# Changing an antibody Fv against a phage protein

The target is a phage protein: MIDVTTVSQNDPFEFQVTVKEKDSESQHRVTMGSDDYHKLGGNDTSPEECIEAAFRFLLDREPKESILGKFDVSVISRYFPEFRDKFPDYLKA

The starting heavy (HC) and light (LC) chains, each numbered sequentially: VH: QVQLVQSGAEVKKPGASVKVSCKASGYISGFSEINWVRQATGQGLEWMGWIALLLDVKGYAQKFQGRVTMTRNTSISTAYMELSSLRSEDTAVYYCARGNENTVVPTLEYWGQGTTVTVSS VL: QSVLTQPPSVSAAPGQKVTISCSGSSSNIGGSYVSWYQQLPGTAPKLLIYDNDERASGIPDRFSGSKSGTSATLGITGLQTGDEADYYCGTVDTSLEGSIVFGGGTKLTVL

Structure prediction before any mutation:
């Protein structure tokens, strides 16, 4: 379960993300600039939905314990070059 | 406390290769990355590339693509940078530097002591 | 080939204030976060400021950072002779596949 809470709607957007599993959870602080939001799907997708989709992408590739505790969404492409190409698949969970 | 300890100074001839090691000690998270930065005498800092310590991912500055190889041995917390086809302009101090997981983007908080590489005939 | 521009040198007297500018573009400073490094003679660089305006551990509050648009500024107040060093800005550049880029460096002289 991915729980996304908005901390700030200013630019950049800021979120607290909690990833809950059977007997454990992880917490992450994530930022997203408005330019990145619009590139990722901003017209019909809320900022929170973009972050949830980004975490679905990450969790398909690494356990929650390997996800950075604090990061900007632009960092994802550094570790996963396919992020921009594959991200639309995750918007339709 | 995080410390980065690099291998000792090297003197090389043009056309040779050099491999510099960077051992991290203290608390090391699996999210850490090692960046390599060089500095010729009297010059600025030049980023060469990075390697993640846990994931199998790395990236090289385009200037060094084809001449640099970055590797790591996670069991001993050590990263390596190898530069081939050395030229006199590769004479520099080579630093390893570690990012900090408390920053929003990669930022070089911990630096090794530097490794002087001299390329001369 | 540096995409970040810094003045080559700045100077001020002990006790005064100095600012060091760093100018970039929308693909680096404008779209990312700025760090500042101090390099004392003969030593490795030391992180001063990260995330535009956060001080690294142990850095006194007379060092400050700010960012506006595609430019960043390091401020140093209460100058001391021990502040004589080279200062570098750095950031991530998305047009260079997430490479770290540095400014050319600024030599601070305390007169």
């Amino acid at each position: 379960m991915i729980d996304v809470t908005t901390v700030s709607q200013n630019d950049p957007f800021e979120f607290q993300v909690t990833v809950k599993e059977k007997d454990s959870e992880s917490q992450h602080r994530v930022t997203m600039g408005s330019d990145d939001y619009h590139k990722l799907g901003g017209n019909d997708t809320s900022p929170e939905e973009c972050i949830e989709a980004a975490f679905r992408f990450l969790l398909d590739r690494e356990p929650k314990e390997s996800i950075l505790g604090k990061f900007d969404v632009s960092v994802i492409s550094r570790y996963f070059p396919e992020f921009r190409d594959k991200f639309p698949d995750y918007l339709k969970a | 406390q995080v410390q980065l300890v690099q291998s000792g100074a090297e003197v090389k001839k043009p056309g040779a290769s050099v491999k510099v090691s960077c051992k991290a000690s203290g608390y090391i998270s699996g999210f850490s990355e090692i960046n390599w930065v060089r500095q010729a005498t009297g010059q600025g800092l030049e980023w060469m590339g990075w390697i993640a310590l846990l994931l199998d991912v790395k990236g090289y500055a385009q200037k060094f693509q084809g001449r640099v190889t970055m590797t790591r041995n996670t069991s001993i917390s050590t990263a390596y940078m190898e530069l081939s086809s050395l030229r006199s302009e590769d004479t520099a101090v080579y630093y390893c530097a570690r990012g900090n997981e408390n920053t929003v983007v990669p930022t070089l908080e911990y630096w090794g002591q530097g490794t002087t590489v001299t390329v001369s005939s | 080939q540096s995409v970040l521009t810094q003045p080559p040198s700045v100077s001020a007297a002990p006790g005064q204030k100095v600012t060091i500018s760093c100018s970039g573009s929308s693909s680096n400073i404008g779209g990312s976060y700025v760090s500042w490094y101090q390099q004392l003679p003969g030593t490795a660089p030391k992180l001063l400021i990260y995330d535009n305006d956060e001080r690294a551990s142990g850095i006194p509050d007379r060092f400050s950072g700010s960012k506006s648009g595609t430019s960043a500024t390091l401020g140093i107040t209460g100058l001391q002779t021990g502040d004589e060093a080279d200062y570098y800005c750095g950031t991530v550049d998305t047009s260079l596949e997430g490479s770290i880029v540095f400014g050319g460096g600024t030599k601070l002289t305390v007169l």

All structures and binding outcomes here are computed predictions, not measurements.

## HC valine 104 to glycine

Problem: What happens when HC Val104, in CDR-H3, becomes glycine?

Solution: The variant comes out behind the starting baseline in the prediction. Valine rests against target Lys70 and Asp72 and forms a backbone-to-backbone hydrogen bond with Asp72. The glycine variant cannot be placed reliably, so lost packing and added flexibility are only plausible causes.

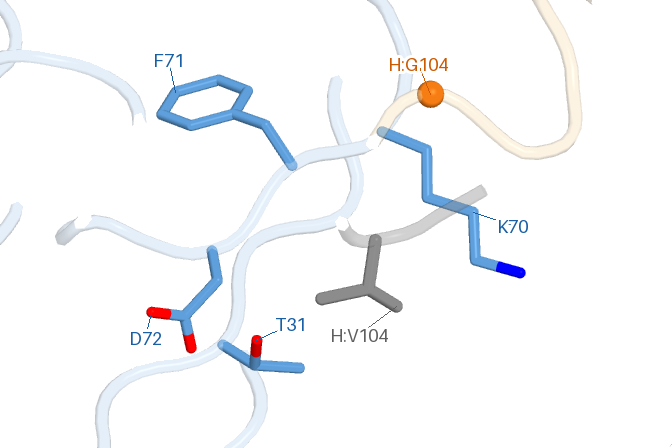
HC valine 104 to glycine, overlaid on the baseline's pose, with the old residue gray, the new orange, and target Thr31, Lys70, Phe71 and Asp72 blue. In every panel, a dashed line is a polar contact in that particular model; only those that persist from model to model count as bonds in the text.

## HC glutamate 33 to glutamine

Problem: How does neutral glutamine compare with glutamate in CDR-H1?

Solution: It is inferior by the score. HC Glu33 forms a salt bridge with target Arg78 and a hydrogen bond with Tyr79, both in a helix. The variant's position is uncertain, but losing the charge that pairs with Arg78 probably matters.

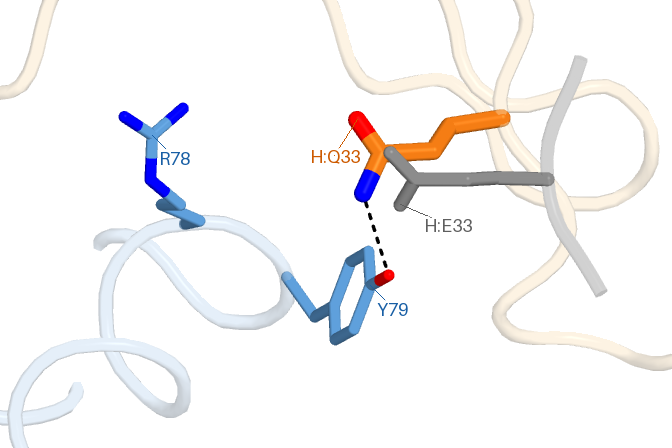
HC glutamate 33 to glutamine, with target Arg78 and Tyr79.

## HC valine 104 to aspartate

Problem: What does a short, acidic side chain do at HC 104?

Solution: The prediction is about level, and valine stays. Aspartate only grazes target Lys70, Phe71 and Asp72, and the antibody shifts. HC Phe31 and Leu55 gain packing against target Phe80, and HC Glu101 gains a backbone hydrogen bond with Gly69. Meanwhile HC Val57, HC Pro106 and LC Tyr33 lose their packing against target Tyr79, Arg78 and Asp72, respectively. Gains and losses may cancel.

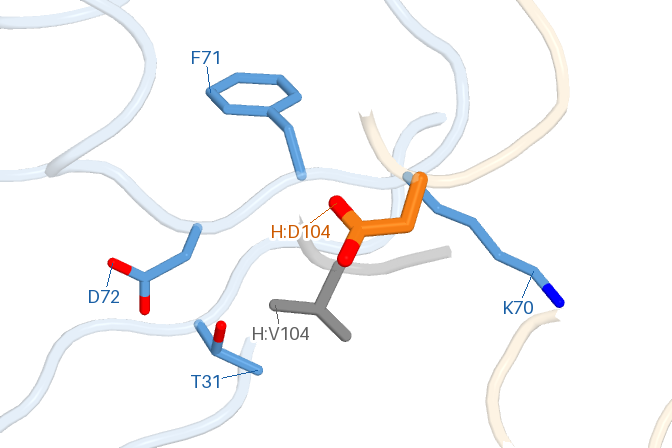
HC valine 104 to aspartate, with target Thr31, Lys70, Phe71 and Asp72.

## HC valine 104 to tyrosine

Problem: How does an aromatic ring fare at the same position?

Solution: Tyrosine comes out far ahead in the prediction and enters the baseline. It keeps the backbone bond to target Asp72 and lies against Thr31, Lys70 and Phe71. Its broad ring probably covers these strand residues more fully than valine can.

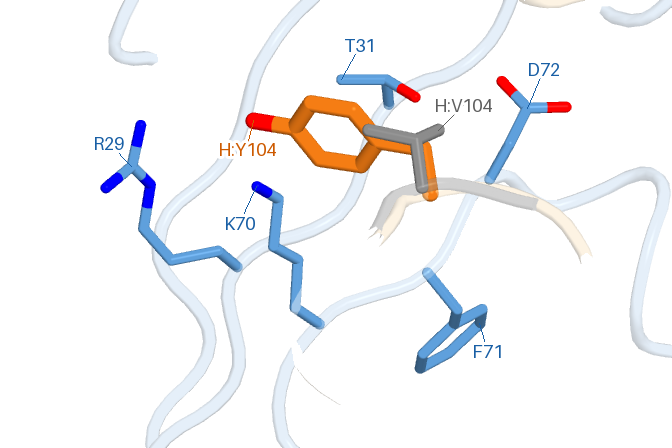
HC valine 104 to tyrosine, with target Arg29, Thr31, Lys70, Phe71 and Asp72.

## HC valine 57 to leucine

Problem: What follows from lengthening this hydrophobic CDR-H2 side chain?

Solution: By the score, leucine is inferior, so valine remains. Either residue sits against target Tyr79, and the contacts do not explain the difference.

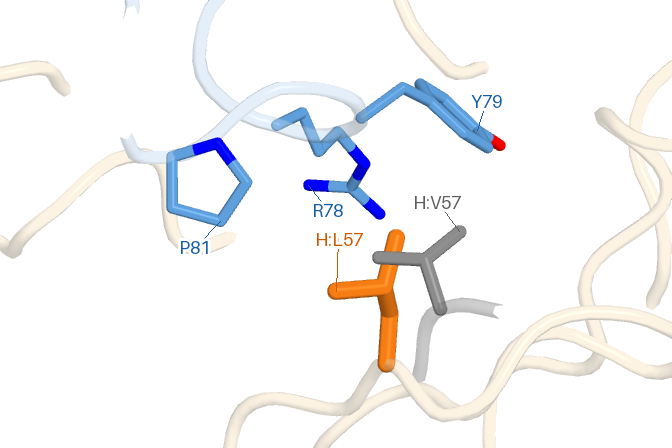
HC valine 57 to leucine, with target Arg78, Tyr79 and Pro81.

## HC threonine 103 to serine

Problem: Does removing a methyl group from this CDR-H3 residue matter?

Solution: The variant roughly ties with the baseline and is not kept. Threonine brushes target Lys70 and Phe71, and serine only Lys70, suggesting that the methyl contributes little.

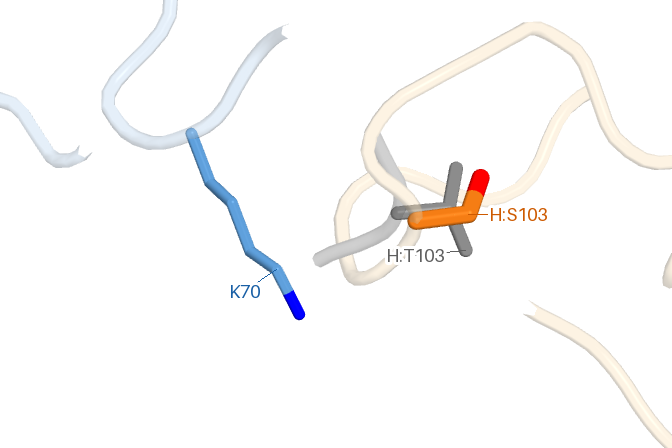
HC threonine 103 to serine, with target Lys70.

## HC glycine 30 to serine

Problem: What comes of adding a small polar side chain in CDR-H1?

Solution: Serine is superior by the score and is carried forward. Glycine has no stable contact with the target, whereas serine hydrogen-bonds to Glu62 in a target loop. A hydroxyl suits a carboxylate partner, which likely explains the gain.

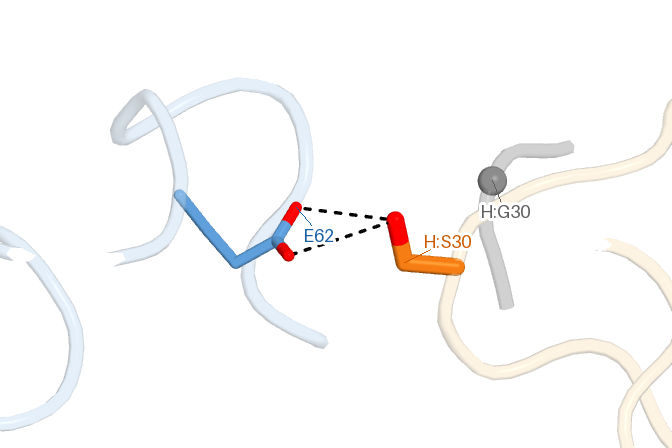
HC glycine 30 to serine, with target Glu62.

## HC tyrosine 104 to proline

Problem: How does rigid proline compare with tyrosine in CDR-H3?

Solution: The prediction puts it far behind. In this baseline, HC Tyr104 covers target Arg29, Thr31, Lys70 and Phe71 while bonding to the Asp72 backbone. No dependable arrangement emerges for the variant. Proline lacks both the aromatic ring and a backbone NH, so it may disrupt packing and backbone pairing together.

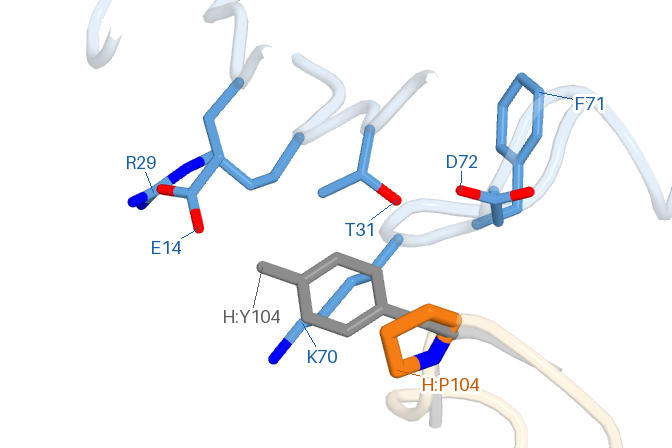
HC tyrosine 104 to proline, with target Arg29, Thr31, Lys70, Phe71 and Asp72.

## LC leucine 96 to asparagine

Problem: What if this hydrophobic CDR-L3 residue becomes polar?

Solution: The score is essentially unchanged, and leucine stays. Neither residue touches the target consistently, which fits the tie.

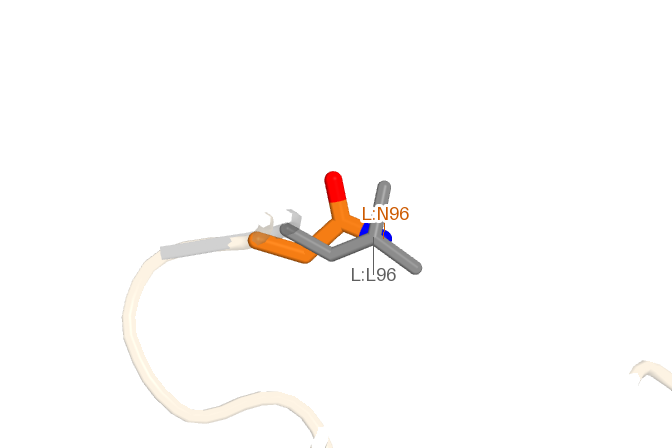
LC leucine 96 to asparagine, with no target residue near enough to draw.

## HC glycine 99 to arginine

Problem: What does a long, positive side chain do at this CDR-H3 position?

Solution: Arginine comes out ahead in the prediction and joins the baseline. It hydrogen-bonds to target Tyr79, where glycine makes no lasting contact. Backbone hydrogen bonds from HC Phe31 to target Tyr79 and from HC Asn102 to target Lys70 disappear, but arginine's reach apparently outweighs them.

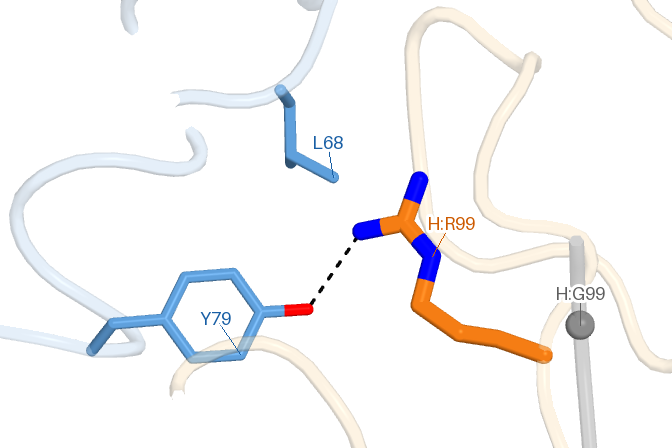
HC glycine 99 to arginine, with target Leu68 and Tyr79.

## HC tyrosine 104 to valine

Problem: With HC Ser30 and Arg99 in place, how does a return to valine fare?

Solution: It is inferior by the score. Valine keeps the backbone bond and meets target Lys70 and Asp72, but gives up Arg29, Thr31 and Phe71. LC Tyr33 also loses its packing against target Asp72. The ring's wider coverage still seems to count.

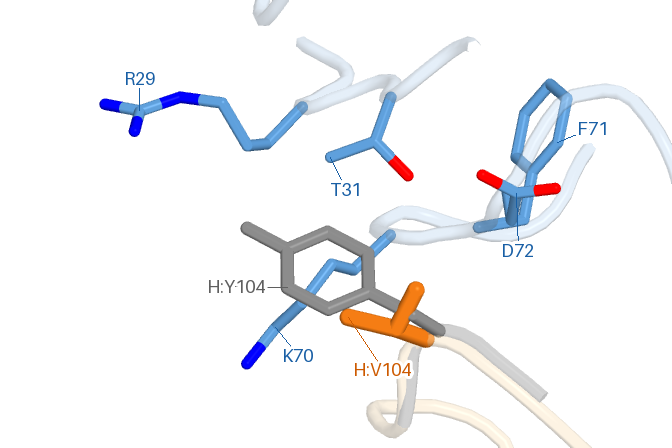
HC tyrosine 104 to valine, with target Arg29, Thr31, Lys70, Phe71 and Asp72.

## HC proline 106 to glutamate

Problem: What happens when an acid replaces this CDR-H3 proline?

Solution: The variant falls behind in the prediction. Like proline, glutamate lies against target Arg78, and it adds a salt bridge there. HC Phe31 regains its backbone bond to target Tyr79, while HC Arg99 loses its own bond to that residue. This loss, or a looser loop without proline, may cost more than the charge pair provides.

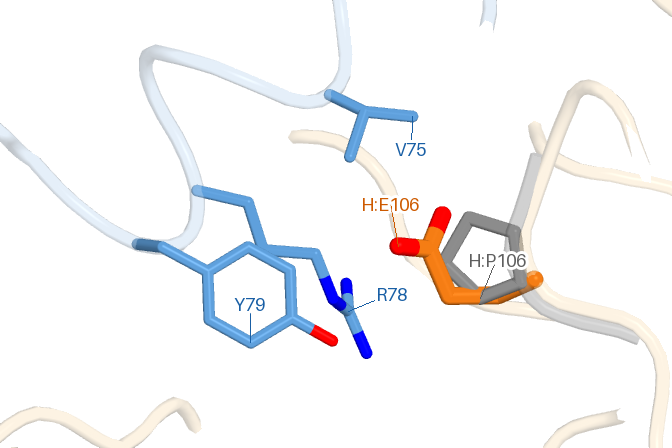
HC proline 106 to glutamate, with target Val75, Arg78 and Tyr79.

## HC threonine 103 to glutamate

Problem: How does a negative charge fare at HC 103?

Solution: Glutamate is inferior by the score and is dropped. Both residues only skim target Lys70 and Phe71, so the contacts leave the result unexplained.

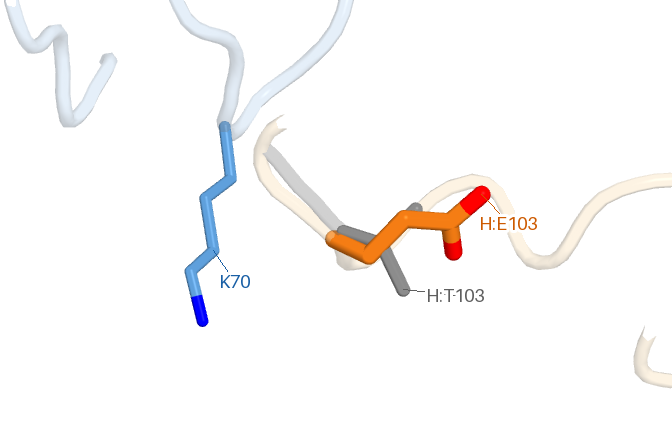
HC threonine 103 to glutamate, with target Lys70.

## HC threonine 103 to alanine

Problem: What about small, nonpolar alanine here?

Solution: The prediction is about even, and threonine remains. Alanine keeps the faint contact with target Lys70 and Phe71, and HC Asn102 regains its backbone bond to Lys70. Threonine's hydroxyl appears dispensable.

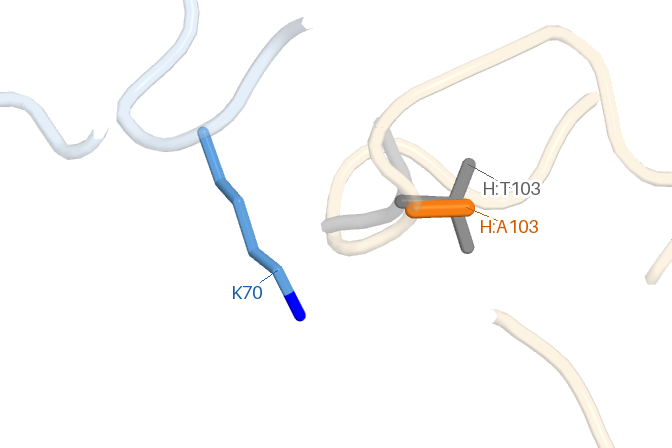
HC threonine 103 to alanine, with target Lys70.

## HC tyrosine 104 to arginine

Problem: How does a large, positive side chain compare with the ring?

Solution: Arginine comes out behind in the prediction, so tyrosine stays. It retains the backbone bond to target Asp72 and packing against Thr31 and Lys70, and adds a salt bridge with Glu14. However, it loses Arg29 and Phe71 and brings its charge close to positive Lys70. Repulsion and reduced coverage probably outweigh the bridge.

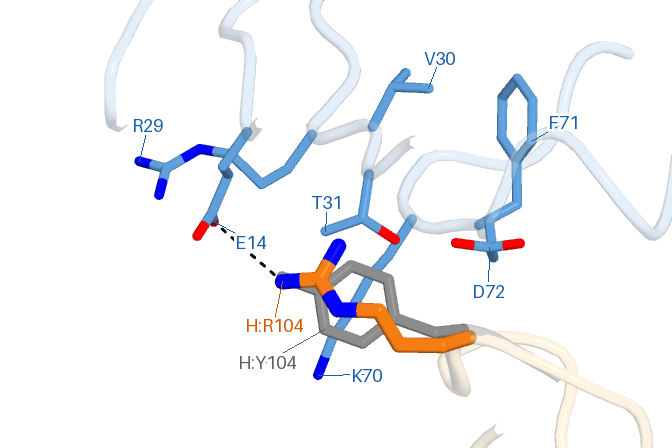
HC tyrosine 104 to arginine, with target Glu14, Arg29, Thr31, Lys70, Phe71 and Asp72.

## LC alanine 56 to proline

Problem: Does restricting the backbone in CDR-L2 make a difference?

Solution: Variant and baseline score about alike, and alanine is kept. Neither residue engages the target steadily.

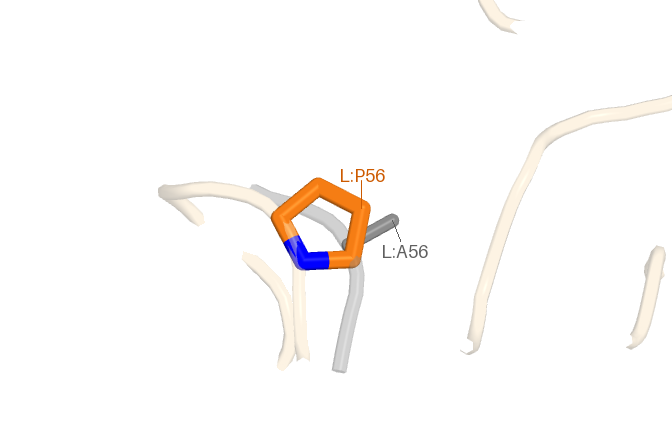
LC alanine 56 to proline, with no target residue near enough to draw.

## The resulting design and what the target favors

The best design carries HC glycine 30 to serine, glycine 99 to arginine and valine 104 to tyrosine. It comes out far ahead of the start in the prediction, with a confidently modelled interface.

Its sequence: VH: QVQLVQSGAEVKKPGASVKVSCKASGYISSFSEINWVRQATGQGLEWMGWIALLLDVKGYAQKFQGRVTMTRNTSISTAYMELSSLRSEDTAVYYCARRNENTYVPTLEYWGQGTTVTVSS VL: QSVLTQPPSVSAAPGQKVTISCSGSSSNIGGSYVSWYQQLPGTAPKLLIYDNDERASGIPDRFSGSKSGTSATLGITGLQTGDEADYYCGTVDTSLEGSIVFGGGTKLTVL

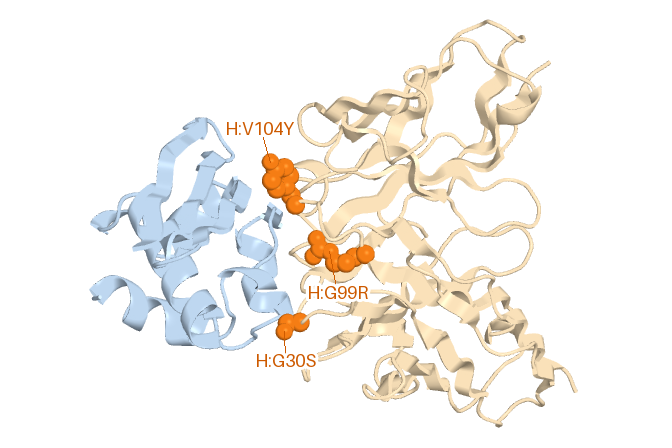
The whole final complex, with the target pale blue, the binder pale orange and side chains that differ from the start as orange spheres.

On the target's strands, the predictions favor tyrosine at HC 104, covering Arg29, Thr31, Lys70 and Phe71 while its backbone pairs with Asp72. Alongside it, acidic LC Asp51 pairs with target Lys70, and LC Tyr33 meets Thr31 and Asp72.

Around target Arg78 and Tyr79, they favor an acid at HC 33, a long hydrogen-bonding arginine at HC 99 and proline at HC 106. Hydrophobic HC Phe31, Trp50 and Leu55 supply packing, HC Val57 rests against target Pro81, and the LC Gly98 backbone bonds to Arg78. A small hydroxyl side chain at HC 30 suits target Glu62.

The predictions disfavor giving up tyrosine at HC 104, especially for proline, as well as neutralizing HC Glu33, lengthening HC Val57 to leucine, or placing glutamate at HC 103 or 106. A new salt bridge alone does not ensure better predicted binding when the change also gives up other contacts.